# Designing an antibody Fv against an Azonexus heavy-metal-associated domain

The target is a heavy-metal-associated domain-containing protein from Azonexus: MHRQLFKVGGLNDIHRMQMLTSAIQDLPSVTHIDISLESSEVDVEHGNFVSPEEILQAIVDAGFDAEYTAH

The starting Fv, numbered sequentially along each chain: VH: QVQLQQPGAELVKPGTSMKLSCKASGYSFTFSYMHWVKQRPGQGLEWIGMIYVRRDNTKYNENFKSKATLTVDKSSSTAYMQFSSLTSEDSAVYYCVRVTYSRARFGGATFYWGQGTTLTVSS VL: DIVLTQSPASLAVSLGQRATISCRASESVTKGYVVKLHWYQQKPGQPPKLLIFRGSILESGIPVRFSGSGSRTDFTLTINPVEADDVATYYCHQHKSLSWTFGSGTKLEIK

Co-folded model of the target and the binder:
């Protein structure tokens, strides 16, 4: 199981959070999503049938600014 | 628009192996998943397996693990399904189905179906 | 595997009437907020054609007389009114799992 943290711009209400969650959960092999509105971060657990590149693209395609971030 | 090119028909003898092709065009092959589906004449749809193109990871229907091997050639944007030891039970239409996650459907997967290859295994 | 039980197996409906097709899943086909169930129409010699995605959303170019409803495990495709062009076999499809499954199909005929 892999984990990837993203810094995500535009997370400013519950509707936007649900849109983001749905975009990421639509991807195969995503097992858990944890969103922090306070820090504007999204922590994604995923298996071997998706890569961070697809997750990043899904976030961007949903209308958010995003970049990888490290702990 | 994405197009998937499959041969229309293949005629083969029992006991041989062969490889069905599914050539993709129109956008990046590496951001996609290729599934294969079997349909016998007058019957329903049966999932065979899938390949995650970026990493060549595969998942198979248990009933097809000993029958089919899924591969991709990234340089030609072509997915392949190779059969082991064909029998008359393998006579069917075989669809490739490309799945992408793109902006065309906000938060949704897009499914592109090939036209299918009619495989006839004739004794 | 997620089993999809589709009913009826065949259905004869008069032109202008309503057709209702059921698909029941052995477990929820919803992942978070996303329903992972599609409805397809298939005519002889053609690949399946997407009608309804995410259980209830009409695909672009599909007539509004097609509709989908349901949640989690119980889904319905409704065709109202039925027209002659609707003679086909209909399938439900779950893609919540990478291991796809399909309903066994419902053949629609005009009586």
């Amino acid at each position: 199981m892999h984990r990837q943290l993203f810094k995500v711009g535009g997370l400013n209400d519950i509707h936007r959070m649900q849109m983001l969650t749905s975009a990421i959960q639509d991807l195969p092999s995503v097992t858990h999503i944890d969103i922090s509105l306070e820090s504007s971060e999204v922590d994604v657990e995923h298996g071997n049938f998706v890569s961070p590149e697809e997750i990043l693209q899904a976030i961007v395609d949903a209308g958010f600014d995003a970049e990888y971030t490290a702990h | 628009q994405v197009q998937l090119q499959q041969p229309g028909a293949e005629l083969v003898k029992p006991g041989t192996s062969m490889k069905l092709s599914c050539k993709a065009s129109g956008y990046s092959f590496t951001f996609s998943y290729m599934h294969w589906v079997k349909q016998r004449p007058g019957q329903g749809l049966e999932w065979i397996g899938m390949i995650y193109v970026r990493r060549d990871n595969t998942k198979y229907n248990e009933n097809f693990k000993s029958k089919a091997t899924l591969t991709v050639d990234k340089s030609s944007s072509t997915a392949y399904m190779q059969f082991s030891s064909l029998t008359s039970e393998d006579s069917a239409v075989y669809y490739c189905v490309r799945v992408t996650y793109s902006r065309a459907r906000f938060g949704g997967a897009t499914f592109y179906w090939g036209q299918g290859t009619t495989l006839t295994v004739s004794s | 595997d997620i089993v999809l039980t589709q009913s009826p197996a065949s259905l004869a409906v008069s032109l202008g009437q309503r057709a209702t097709i059921s698909c029941r899943a052995s477990e929820s086909v919803t992942k978070g907020y996303v329903v992972k169930l599609h409805w397809y129409q298939q005519k002889p010699g053609q690949p399946p054609k997407l009608l309804i995605f995410r259980g209830s959303i009409l695909e672009s170019g599909i007539p509004v007389r097609f509709s989908g409803s349901g949640s989690r495990t119980d889904f319905t495709l409704t065709i109202n009114p039925v027209e002659a062009d609707d003679v086909a076999t209909y399938y439900c499809h779950q893609h919540k799992s990478l291991s796809w499954t399909f309903g066994s199909g419902t053949k629609l005929e005009i009586k």

All structures and binding effects here are computed, and none has been checked by experiment.

## 1. VH Y33D/VL G32R

The starting design is our first template, the best design so far. Its VH Tyr33, in CDR-H1, rests on target Pro28 and hydrogen-bonds to the backbone of target Phe49, while VL Gly32, in CDR-L1, grazes target Gln25. What happens when both become charged?

Prediction: The variant is expected to be a far weaker binder, and the template stays. No reliable bound arrangement emerges. Losing the ring against the proline could be costly, as could crowding from the arginine, but the two mutations cannot be judged separately.

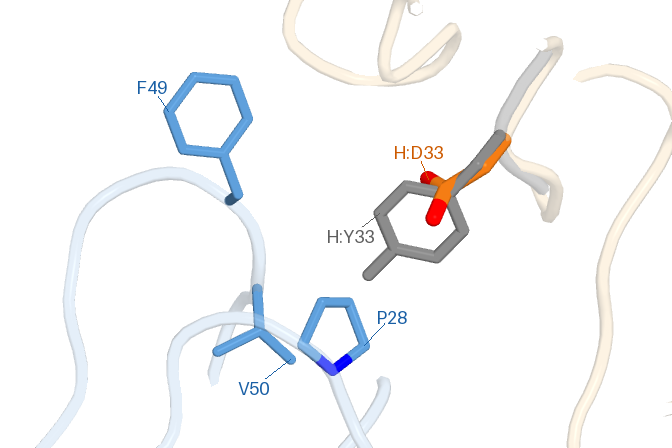
VH Y33D, overlaid on the template's pose near target Pro28, Phe49 and Val50, with the old side chain gray, the new one orange and target residues blue. In every panel, a dashed line is a polar contact in that particular model; the text counts only contacts that most of the models share.

## 2. VL K31I

VL Lys31, in CDR-L1, hydrogen-bonds to the backbone of target Leu27 and Val30. How does a nonpolar isoleucine compare?

Prediction: The effect is about neutral, so the template is kept. Ile31 lies against target Gln25. VL Tyr33 and Lys36 gain hydrogen bonds to the target, while Lys36 loses its salt bridge to target Asp26. These gains and losses may cancel.

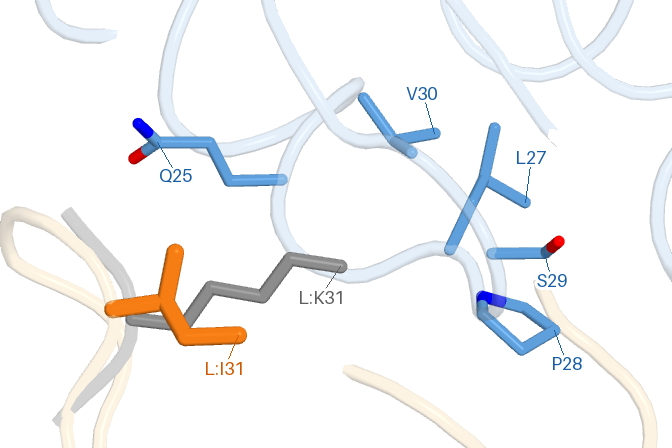
VL K31I beside target Gln25, Leu27, Pro28, Ser29 and Val30.

## 3. VH F106L

VH Phe106, in CDR-H3, makes no lasting contact with the target. Does swapping its ring for leucine matter?

Prediction: The variant scores level with the template and is not adopted. Leucine makes no steady contact either, suggesting that the interface does not depend on this ring.

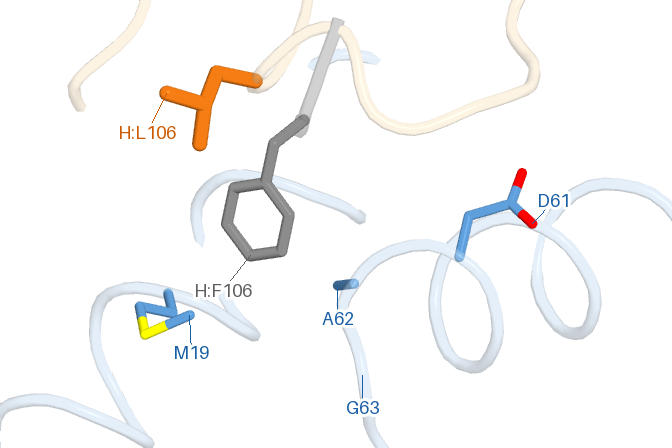
VH F106L with target Met19, Asp61, Ala62 and Gly63.

## 4. VH Y33R/N57D

VH Tyr33 meets target Pro28 and the Phe49 backbone. VH Asn57, in CDR-H2, touches target Phe49 and hydrogen-bonds to the backbone of target Asn48. What do opposite charges do at these positions?

Prediction: The pair is expected to hurt and is dropped. Arg33 keeps the tyrosine's contacts and forms a salt bridge with target Glu54, but VH Arg54 loses its own bridge to that residue. Asp57 still touches Phe49, without the bond to Asn48. One salt bridge has simply replaced another, and charges may suit this largely nonpolar patch poorly.

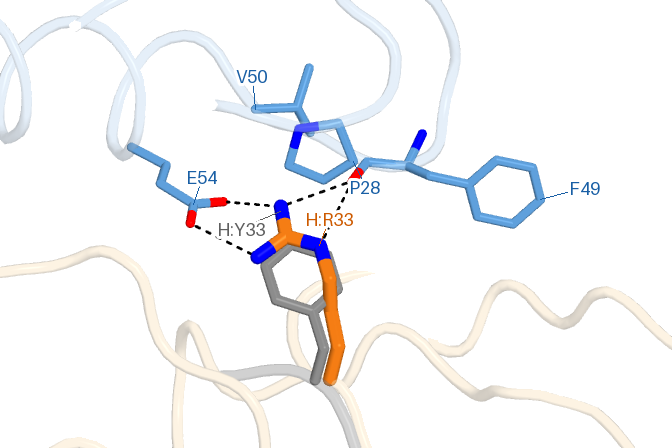
VH Y33R among target Pro28, Phe49, Val50 and Glu54.

## 5. VL K36R

VL Lys36, in CDR-L1, lies against target Asp26, forming a salt bridge with its side chain and a hydrogen bond with its backbone. How does arginine fare in the same spot?

Prediction: The variant is predicted to bind more weakly, and lysine stays. Arg36 preserves those interactions and adds a hydrogen bond to the backbone of target Gln25, so the contacts do not explain the decline.

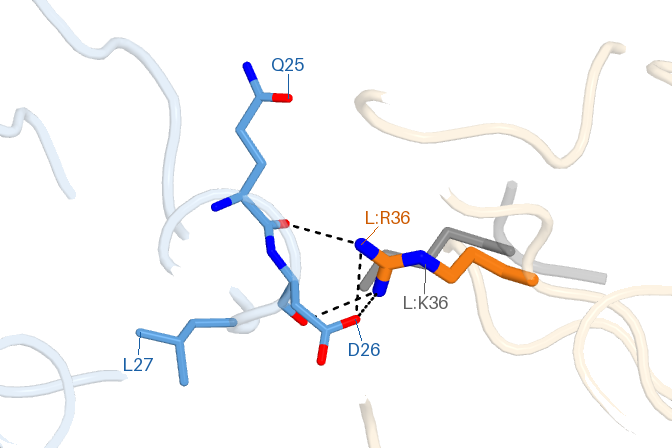
VL K36R next to target Gln25, Asp26 and Leu27.

## 6. VH Y101F/VL Y33F

VH Tyr101, in CDR-H3, covers target Asp26, Leu27 and Pro28. VL Tyr33, in CDR-L1, hydrogen-bonds through its backbone to target Gln25. What follows from removing both hydroxyl groups?

Prediction: Little change in binding is expected, and the template stands. VH Phe101 covers the same residues, while VL Phe33 only brushes target Ser22 and Gln25. Neither hydroxyl appears essential, and at VH 101 the ring probably does the work.

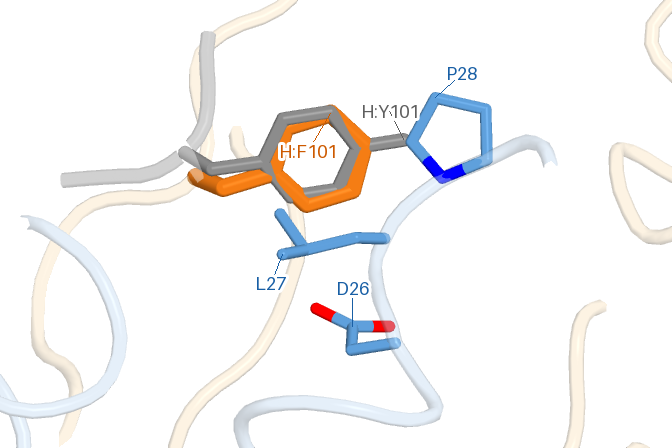
VH Y101F against target Asp26, Leu27 and Pro28.

## 7. VH T110G

VH Thr110, in CDR-H3, has no steady target contact. What is the effect of removing its side chain?

Prediction: The predicted effect is positive, and this variant becomes the template. Gly110 makes no steady contact either. VL Lys36 gains a hydrogen bond to the backbone of target Gln25, while its salt bridge and the backbone hydrogen bond from VH Ala109, both to target Asp26, disappear. Glycine may let the loop settle more comfortably, though the contacts alone do not account for the gain.

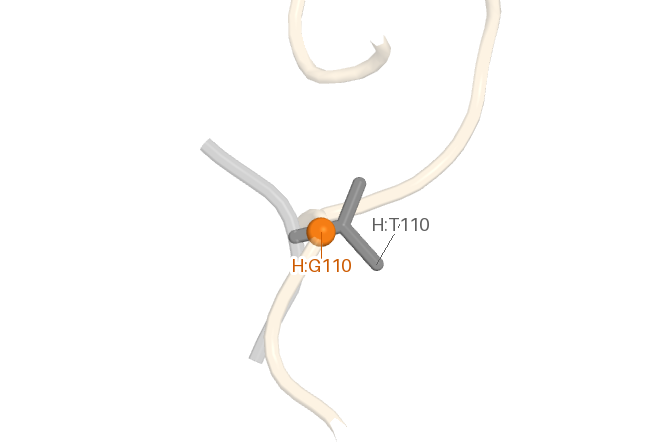
VH T110G, with no target residue close enough to draw.

## 8. VH T100I

VH Thr100, near the start of CDR-H3, also lacks a lasting target contact. What does the larger, nonpolar isoleucine do here?

Prediction: The variant scores above the template and replaces it, carrying T110G along. Ile100 has no steady contact of its own, but VH Tyr33 now also presses against target Phe49. The isoleucine may support the binding loops from within.

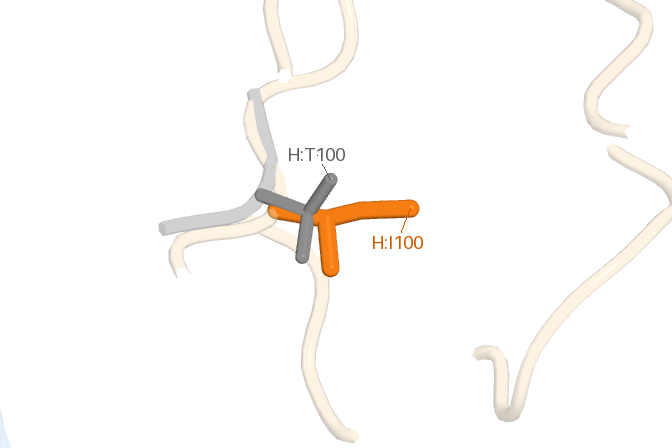
VH T100I, with no target residue in drawing range.

## 9. VH T30Y/R54I

VH Thr30, in CDR-H1, grazes target Glu54. VH Arg54, in CDR-H2, lies along target Glu53 and Glu54, forming a salt bridge with the latter. How do tyrosine and isoleucine perform in their places?

Prediction: This variant is expected to be a weaker binder and is set aside. Tyr30 only skims target Glu53, and Ile54 touches target Ser51 instead of the glutamates. VH Tyr33 picks up a hydrogen bond to target Glu54. Isoleucine may cover this polar surface poorly, but either mutation could be responsible.

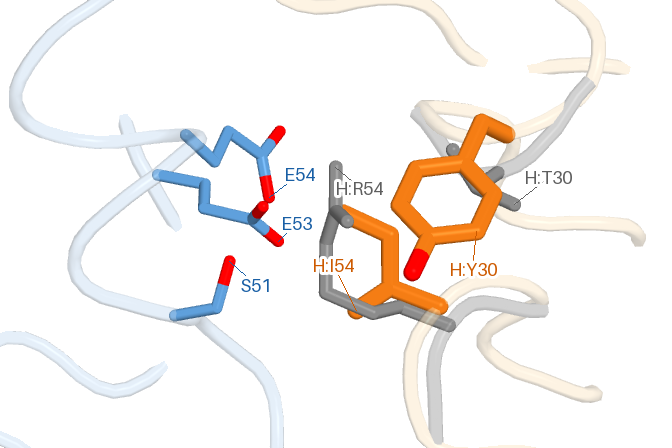
VH T30Y/R54I near target Ser51, Glu53 and Glu54.

## 10. VH Y27H

VH Tyr27, in CDR-H1, makes only glancing contact with target Gln57 and Asp61. Does it matter if histidine takes over?

Prediction: The mutation is expected to hurt, so tyrosine remains. His27 has no steady target contact. Although VH Tyr33 and Ala109 gain hydrogen bonds, VH Phe31 no longer rests on target Gln57, nor VH Tyr52 and Arg54 on target Glu54. Tyr27 may help position its neighbors against this helix.

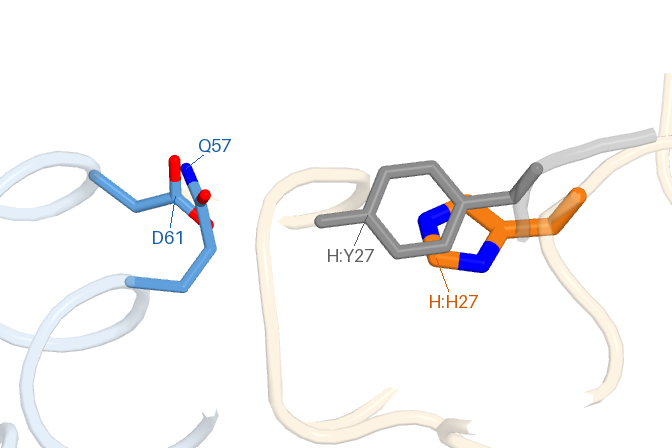
VH Y27H near target Gln57 and Asp61.

## 11. VH R54H

VH Arg54 still contacts target Glu53 and forms its salt bridge with target Glu54. What happens with histidine as the only mutation?

Prediction: The variant scores about the same as the template, which is retained. His54 lightly touches target Ser51 and Glu53, and VH Tyr33 moves into contact with target Glu54, hydrogen-bonding to it. The salt bridge seems dispensable, perhaps because the glutamate finds another partner.

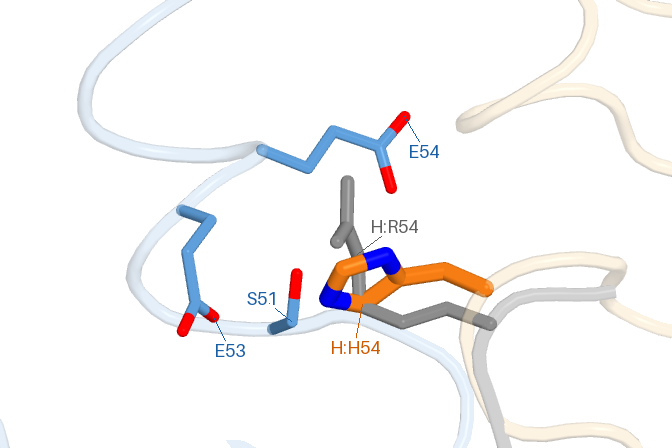
VH R54H beside target Ser51, Glu53 and Glu54.

## 12. VH Y52T

VH Tyr52, in CDR-H2, nestles against target Phe49, Val50 and Glu54. It hydrogen-bonds to Glu54 and to both the backbone and side chain of target Ser51. How does a smaller hydroxyl-bearing residue compare?

Prediction: The predicted effect is negative, and the template is unchanged. Thr52 touches only Phe49, and VH Arg54 loses its salt bridge. New hydrogen bonds from VH Tyr27 and Tyr33 evidently do not compensate. Threonine is probably too short to fill the space or deliver its hydroxyl to the same partners.

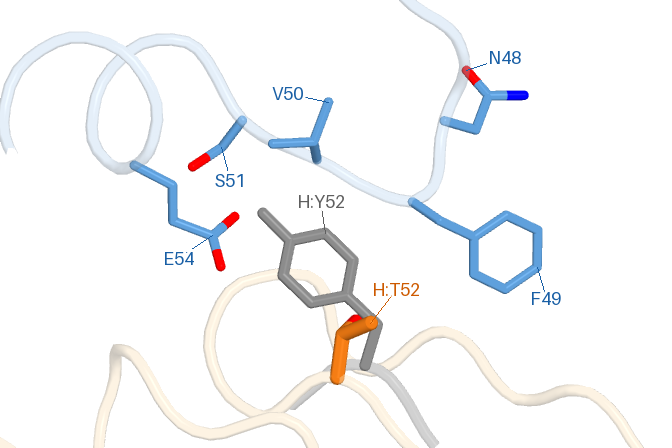
VH Y52T with target Asn48, Phe49, Val50, Ser51 and Glu54.

## 13. VH R54Y/N57F

VH Arg54 meets target Glu53 and Glu54, while VH Asn57 touches target Phe49 and bonds to the backbone of target Asn48. What if both become aromatic?

Prediction: The variant is predicted to bind more tightly and becomes the template. Tyr54 lies on target Ser51 and Glu53, and Phe57 on target Asn48 and Phe49. VH Tyr33 hydrogen-bonds to target Glu54, and VL Lys36 reaches the backbone of target Leu27. Broad ring contacts may outweigh the lost polar bonds, though the credit belongs to the pair.

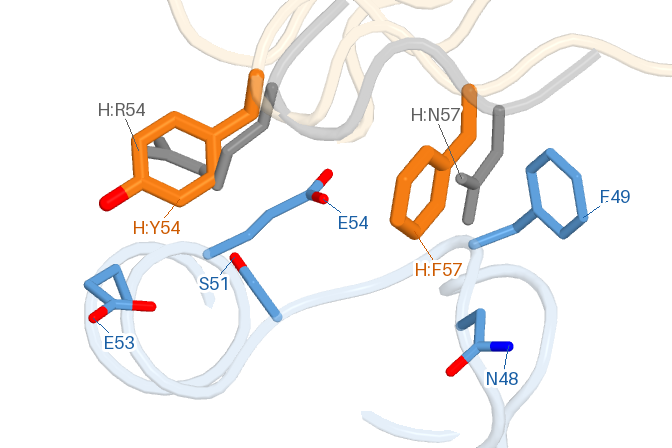
VH R54Y/N57F with target Asn48, Phe49, Ser51, Glu53 and Glu54.

## 14. VH F31V

VH Phe31, in CDR-H1, spans target Glu53, Glu54 and Gln57. What does valine do on this polar helix?

Prediction: The variant scores below the template and is discarded. Val31 barely reaches target Glu54. VH Tyr52 also loses a hydrogen bond to target Ser51, and VH Tyr54 its contact with target Glu53. The larger ring likely covers the nonpolar stems of these target side chains and steadies the nearby tyrosines.

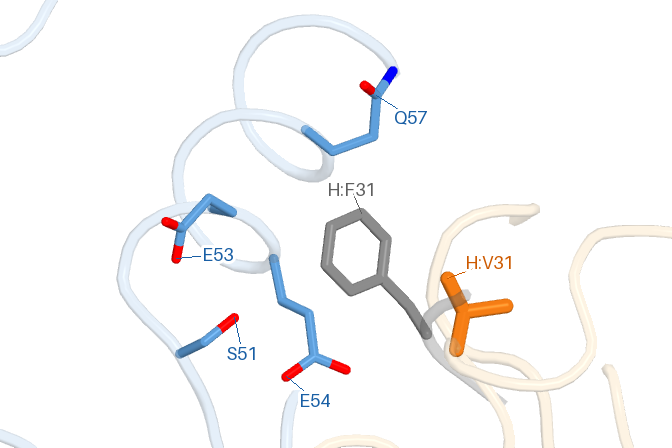
VH F31V near target Ser51, Glu53, Glu54 and Gln57.

## 15. VH Y54Q

VH Tyr54 rests on target Ser51 and Glu53. How does a flexible, polar glutamine compare?

Prediction: The variant is expected to be a weaker binder, so tyrosine stays. Gln54 hydrogen-bonds to Ser51 but gives up the ring's packing. Covering this surface seems to be worth more than that bond.

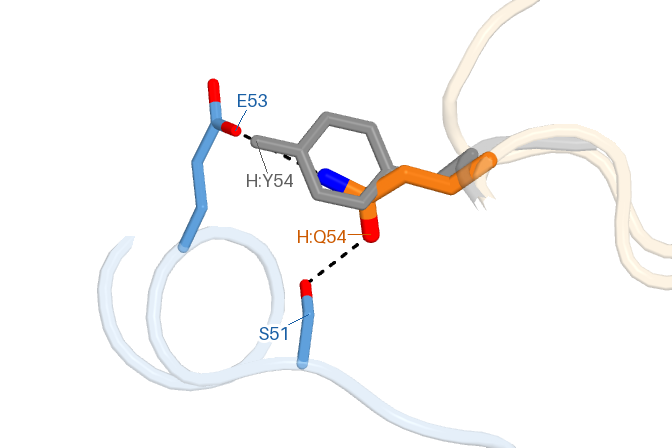
VH Y54Q beside target Ser51 and Glu53.

## What the predictions favor

The best design is variant 13, which carries VH R54Y/N57F/T100I/T110G and is predicted to bind far more tightly than the starting Fv.

Its sequence is: VH: QVQLQQPGAELVKPGTSMKLSCKASGYSFTFSYMHWVKQRPGQGLEWIGMIYVYRDFTKYNENFKSKATLTVDKSSSTAYMQFSSLTSEDSAVYYCVRVIYSRARFGGAGFYWGQGTTLTVSS VL: DIVLTQSPASLAVSLGQRATISCRASESVTKGYVVKLHWYQQKPGQPPKLLIFRGSILESGIPVRFSGSGSRTDFTLTINPVEADDVATYYCHQHKSLSWTFGSGTKLEIK

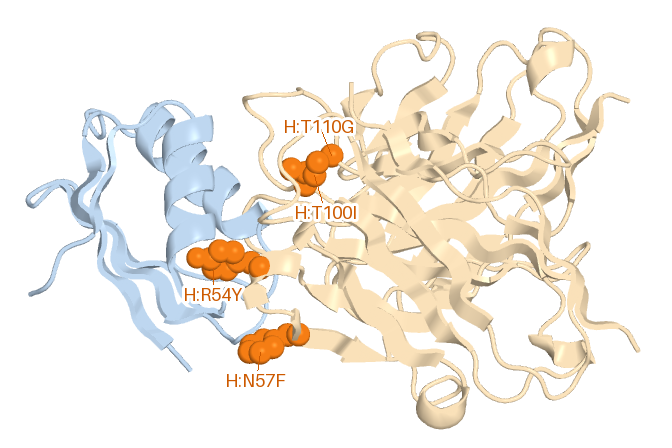
The final complex, with the target pale blue, the Fv pale orange and side chains that differ from the start shown as orange spheres.

The predictions favor aromatic coverage of the target's loops and adjoining helix. VH Tyr33, Phe57 and Tyr101, with VH Met50 and VL Leu98, surround target Pro28 and Phe49. VH Phe31, Tyr52 and Tyr54 cover the stretch from target Ser51 to Gln57, with Tyr33 and Tyr52 supplying hydrogen bonds to target Glu54. Shrinking VH 31 or 52, or putting glutamine at VH 54, is disfavored, as are the tested combinations that charge VH 33.

Around target Asp26, the modeled interface uses positive side chains: VL Lys36 bonds to the target backbone, and VL Arg54 forms a salt bridge. Lysine is preferred to arginine at VL 36, whereas VL 31 and VH 106 tolerate the substitutions tried.

Behind the contact surface, the predictions favor isoleucine at VH 100, glycine at VH 110 and tyrosine at VH 27. Avoid judging a mutation by an added salt bridge or hydrogen bond alone, since ring packing and loop support appear to matter more on this target.